The target was the DNA-binding protein Fis from Buchnera aphidicola subsp. Schizaphis graminum.

Target sequence: MSEESMDTGFLVINTKDKQDKTVKKPLRILIKKSLENYFLHLDKSQCVSNLYQLVLSELEQPLLDIIMQHTRGNQTRAASIMGINRSTLRKKLKRYGMN

Starting minibinder sequence: MSKKEELAEKAHKDYREFLNELAEYAKENDLEDAPKYLLVHAIQFKLRAALAVQRAESEEELEELLERLFEEAMKHAKEMIKEFEEAKKEQ

This is the structural model for those sequences.
């Protein structure tokens, strides 16, 4: 089974031409290229549900982790720094098990 | 949480730990843009692991899919770090 499907290589495109190697690419461009590659290699009949949360969680978790570390657990200060209200911060921390 | 979801979360956690090691290596070696690419690798792994949960018909099949995903993802991340190292040496 499956020898022909062994080209399921990792979908993140790390393609470089010489010019791209010398130019810093912003994260938003890399994420867009990664998602384009994901959809290109996807069976049209199948796609993950909740794509928004799956992608967003990889950004939110390190942000929350470092801000909570910086504020030594002070949720009010952390929410202020993040620009969100405290109830929203608490929901996010609970979602990721970072209480 | 189902057993399949637990397996995928464990695999993702293990991959994130591997990527954290590469990120520390990149920081120590001044590979300035590498951490952004490692974040993108983490996103892709999570998407592929979630898809594996949907497609697998058994826990045994899921474990095989996740192991293959993990090995391929590690290979790609290591190759990317080498490319950043080579680019830095040419400067």
């Amino acid at each position: 089974m499956s020898e022909e499907s062994m080209d399921t290589g990792f979908l993140v495109i790390n393609t470089k031409d010489k010019q791209d190697k010398t130019v810093k690419k912003p994260l938003r461009i890399l994420i867009k290229k990664s998602l384009e590659n994901y959809f290109l290699h996807l069976d049209k009949s199948q796609c993950v549900s909740n794509l928004y949360q799956l992608v967003l969680s990889e950004l939110e978790q390190p942000l929350l982790d470092i801000i909570m570390q910086h504020t030594r657990g002070n949720q009010t200060r952390a929410a202020s720094i993040m620009g969100i209200n405290r109830s929203t911060l608490r929901k996010k921390l609970k979602r990721y098990g970072m209480n | 949480m189902s057993k399949k979801e637990e397996l995928a979360e464990k695999a993702h956690k293990d991959y994130r730990e591997f990527l954290n090691e590469l990120a520390e290596y990149a920081k120590e070696n001044d590979l300035e843009d590498a951490p952004k690419y490692l974040l993108v690798h983490a996103i892709q792994f999570k998407l592929r692991a979630a898809l594996a949960v949907q497609r697998a018909e058994s826990e045994e099949e899921l474990e095989e899919l996740l192991e293959r995903l993990f090995e391929e993802a590690m290979k790609h991340a290591k190759e990317m770090i080498k490319e950043f190292e080579e680019a830095k040496k040419e400067q």

All structures here were modeled, so every effect on binding is a prediction, not a measurement.

The first mutant, H76F in binder helix 3, was computed to be favorable and became the incumbent. Histidine had rested against target F10, while phenylalanine reached both F10 and V12. A nonpolar ring probably suited these hydrophobic loop residues better than a polar one.

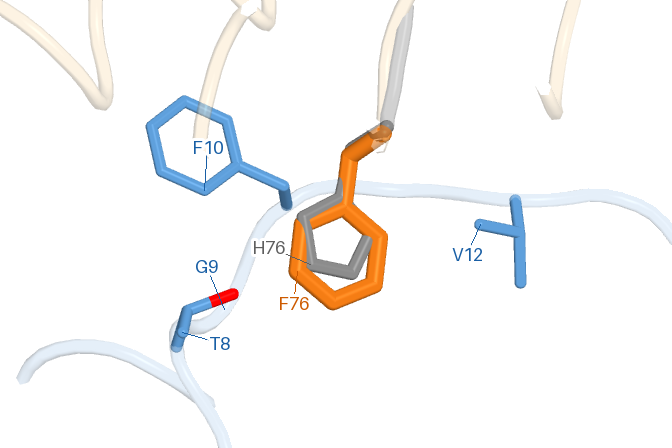
H76F with target T8, G9, F10 and V12, showing the old side chain in gray, the new in orange and target residues in blue. Here and below, any dashes link polar atoms that lie close in one sampled model; the discussion ignores those that don't recur across predictions.

Pairing Y37H with L39F, both in helix 2, was computed to be neutral, and neither edit was kept. Binder position 37 gave up target L11 and I13 for T22, retaining L30 and a hydrogen bond to the V23 backbone. Binder position 39 added target E58 to L27 and L59. A loss at one site may have offset a gain at the other.

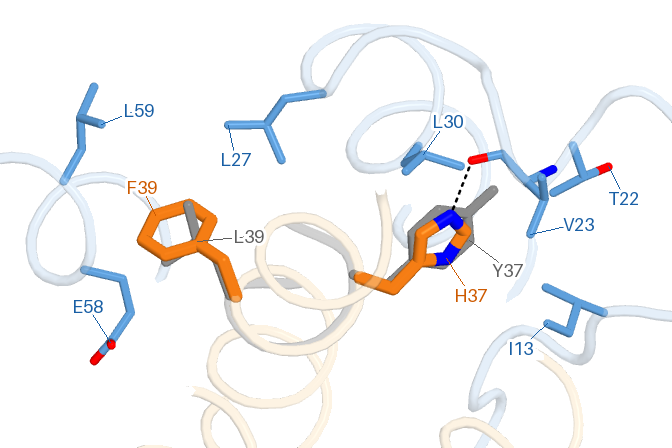
Y37H and L39F with target I13, T22, V23, L27, L30, E58 and L59.

K78E, in helix 3, made little computed difference and was dropped. Neither side chain held a steady contact with the target, which may explain why reversing the charge was tolerated.

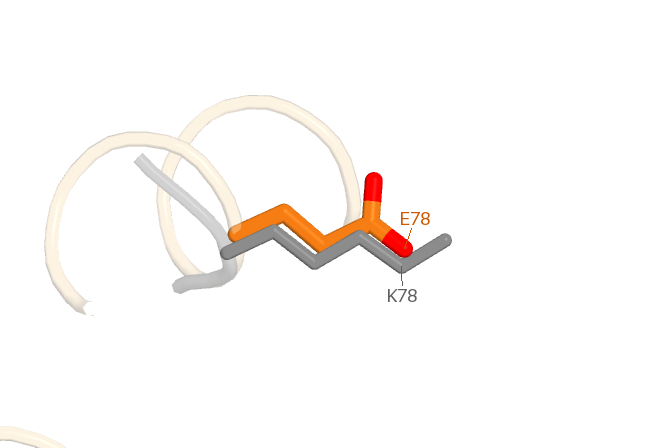
K78E, with no target residue near enough to draw.

The mutant combining L39F and R48Q in helix 2 was computed to be favorable, and both edits entered the incumbent. Binder F39 again lay against target L27, E58 and L59. Binder R48 had touched target T8 and hydrogen-bonded to its backbone, whereas glutamine only grazed T8, F10 and Y38. Nearby, binder Q44 traded a backbone hydrogen bond with target S34 for one with L11. The larger ring may have filled its site better, but neither edit could be credited alone.

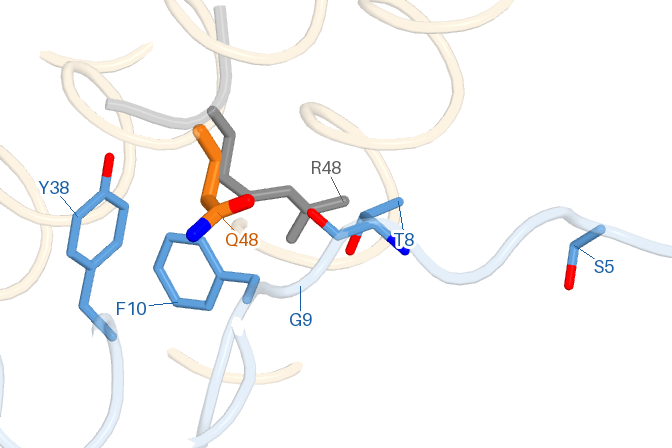
R48Q with target S5, T8, G9, F10 and Y38.

For R55S in helix 2, the computed effect was neutral, so the incumbent stood. Arginine had merely brushed target M6, and serine found no lasting partner, suggesting there had been little to lose.

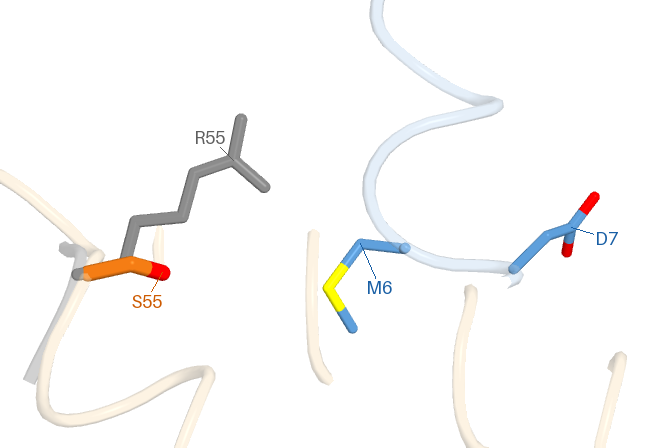
R55S with target M6 and D7.

Q48M, in the same helix, also came out neutral and was not retained. Methionine settled against target G9 and Y38, where glutamine had made only glancing contacts. However, binder L51 lost target L42 and binder Q54 lost its packing with target C47, possibly cancelling any benefit.

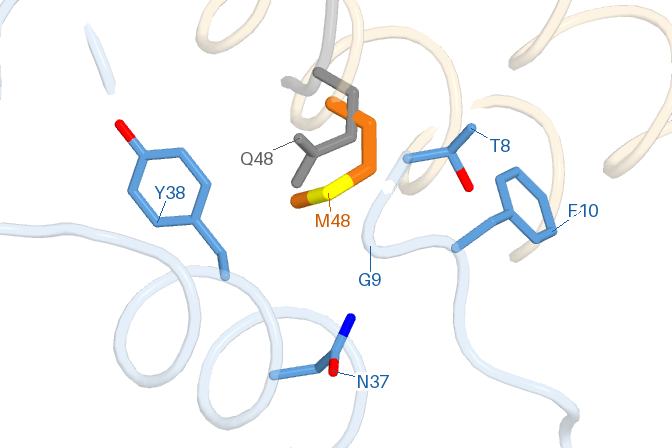
Q48M with target T8, G9, F10, N37 and Y38.

The helix 2 edit H41V was computed to be probably unfavorable, and histidine stayed. Its ring had lain against target F10, while valine scarcely reached F10 or I13. Binder E32 also lost its salt bridge to target K24. The short, branched side chain may have been too small to support the target loop.

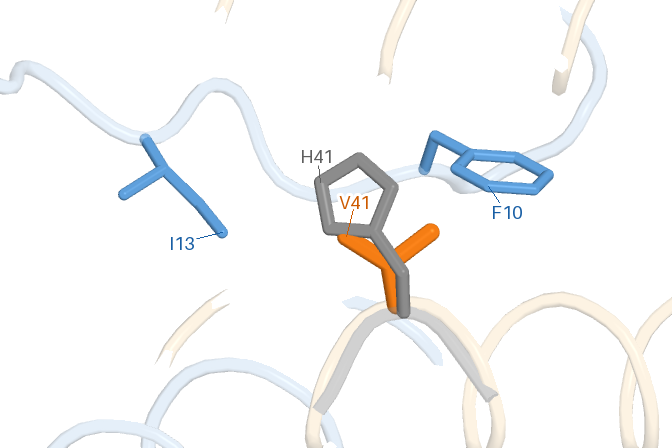
H41V with target F10 and I13.

E17K, in helix 1, was computed to be slightly favorable and joined the incumbent. Neither residue engaged the target steadily, so the contacts did not explain the small gain.

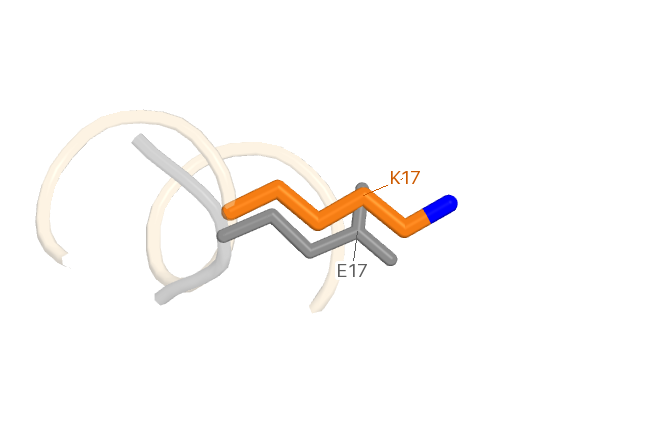
E17K, with no target residue close enough to show.

With A87K in helix 3, the computed result was strongly unfavorable, and the mutant was discarded. Alanine had fitted against target T15; lysine lost that contact and only skimmed K21, T22 and V23. Binder K36 also came away from target L27 and L30. A long, charged side chain plausibly did not fit here and displaced the target loop.

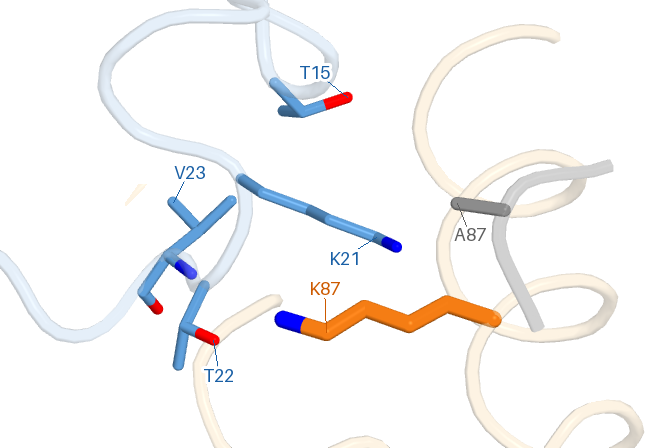
A87K with target T15, K21, T22 and V23.

Together, Y37H in helix 2 and F84M in helix 3 were computed to be neutral, leaving the incumbent unchanged. Binder position 37 lost target L11 and I13 but gained a hydrogen bond to the V23 backbone, and position 84 moved from target I13 to V23. Binder D33 and K36 formed new polar contacts with target K24. The grip seemed to shift along the target loop without a net gain.

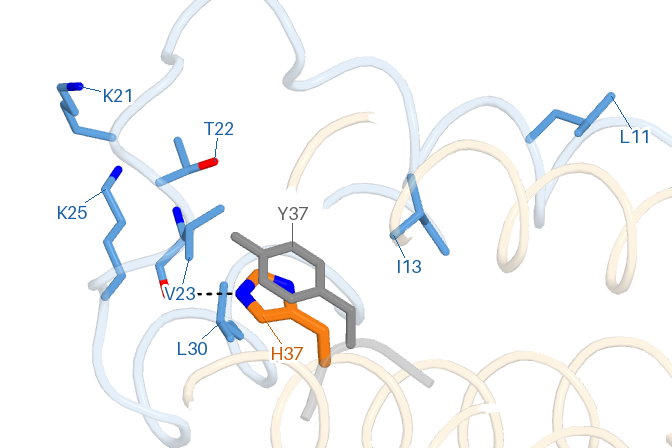
Y37H with target L11, I13, K21, T22, V23, K25 and L30.

The mutant carrying F39L in helix 2 and E83I in helix 3 was computed to be unfavorable and was set aside. Leucine still touched target L27, E58 and L59. Isoleucine kept target I13 and T15, but could not make glutamate's hydrogen bond to T15. The cost could have come from that missing bond, the smaller side chain at 39, or both.

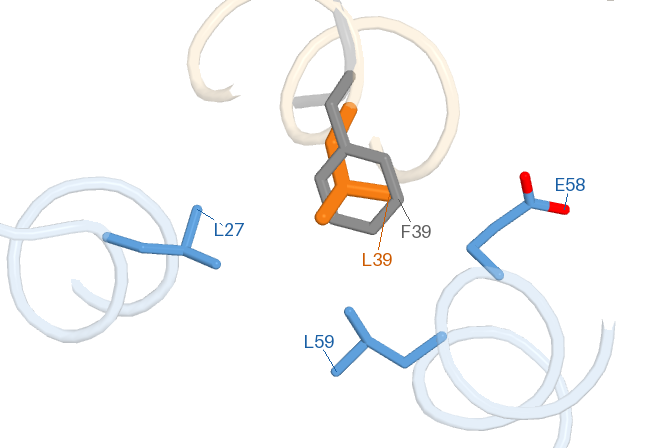
F39L with target L27, E58 and L59.

The reversion F76H in helix 3 was computed to be unfavorable, so phenylalanine remained. This time histidine touched both target F10 and V12, suggesting that phenylalanine's advantage lay in its hydrophobic character more than in simply reaching V12. Elsewhere, the salt bridge between binder R16 and target E58 disappeared.

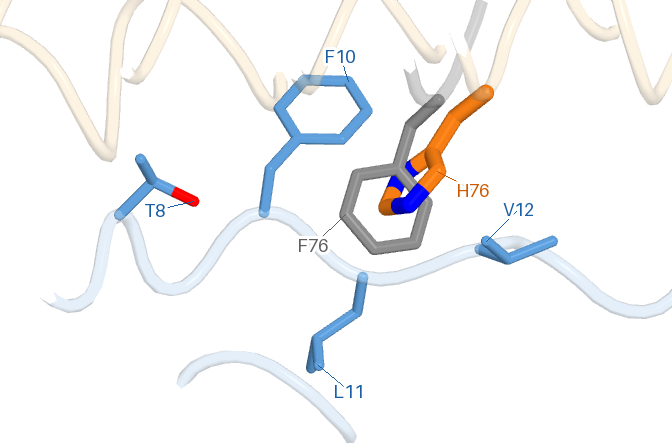
F76H with target T8, F10, L11 and V12.

On its own, Y37H in helix 2 was computed to be unfavorable and was rejected. Histidine held target L30 but lost L11 and I13, which the larger tyrosine ring had spanned. The same contacts had been lost in both neutral double mutants, where the partner edit or histidine's hydrogen bond to target V23 may have compensated.

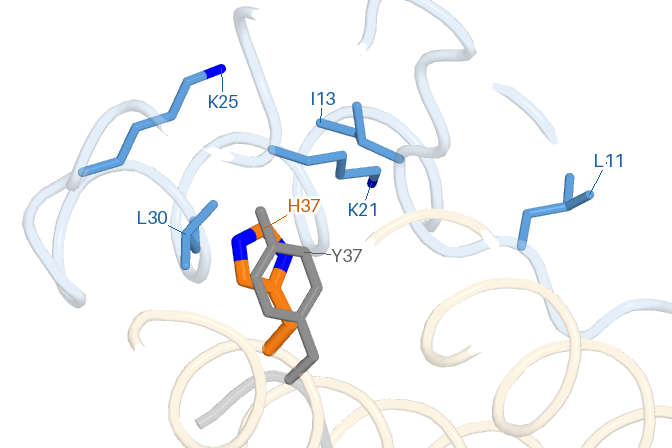
Y37H with target L11, I13, K21, K25 and L30.

K36L, in helix 2, had a strongly unfavorable computed effect, and the incumbent kept lysine. That residue had hydrogen-bonded to the backbone of target K25 while lying along L27 and L30. Leucine lacks lysine's reach and polar tip, which may have mattered, but the mutant could not be placed reliably on the target, so there were no new contacts to compare.

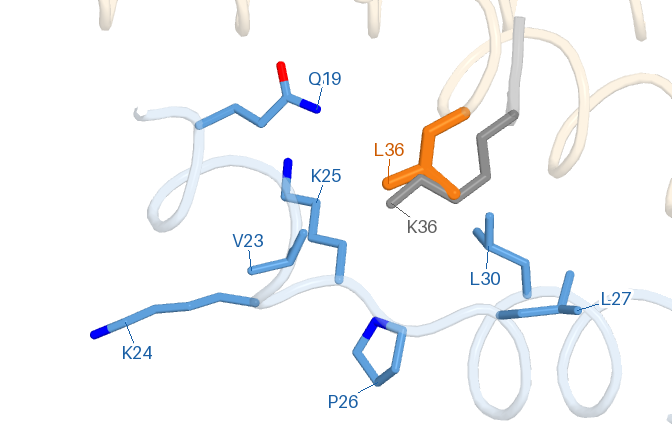
K36L with target Q19, V23, K24, K25, P26, L27 and L30.

L51T in helix 2 was computed to be neutral and was not carried forward. Leucine's packing against target Y38, L42 and Q46 gave way to a hydrogen bond from threonine to Y38, while binder L47 gained contact with target L51 and V55. These gains apparently balanced the lost packing.

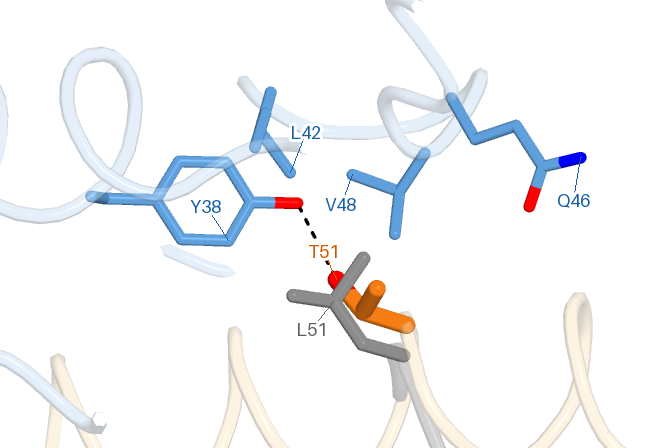
L51T with target Y38, L42, Q46 and V48.

The best design was the incumbent carrying E17K, L39F, R48Q and H76F. It was computed to be far more favorable than the start, with moderate confidence in its modeled interface.

Final sequence: MSKKEELAEKAHKDYRKFLNELAEYAKENDLEDAPKYLFVHAIQFKLQAALAVQRAESEEELEELLERLFEEAMKFAKEMIKEFEEAKKEQ

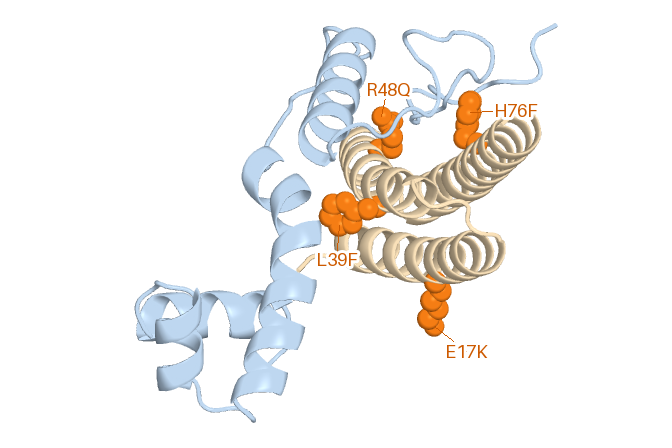
The final complex, with the target in pale blue, the binder in pale orange and side chains that differ from the start as orange spheres.

Overall, the predictions favored a binder that laid helix 2 along the target's helices and held the target loop from F10 to T15 with helices 2 and 3. Against that loop they preferred ring side chains on the binder: phenylalanine at 76, tyrosine at 37 and probably histidine at 41. They also favored a small residue at binder position 87 and lysine at 36, which combined packing with a backbone hydrogen bond. Binder F39, Q48 and E83 were supported only by paired edits, and the benefit of K17 was slight.

The rest of the modeled interface, left unedited, included nonpolar binder V40, I43 and L47 against the target helices, hydrogen bonds from binder Q44, and binder H12, R16 and K46 around the acidic target E58. Binder positions 48, 51, 55 and 78 tolerated the substitutions tried. The predictions argued most strongly against lysine at 87 and leucine at 36, and also against histidine at 76 or, as a lone edit, at 37.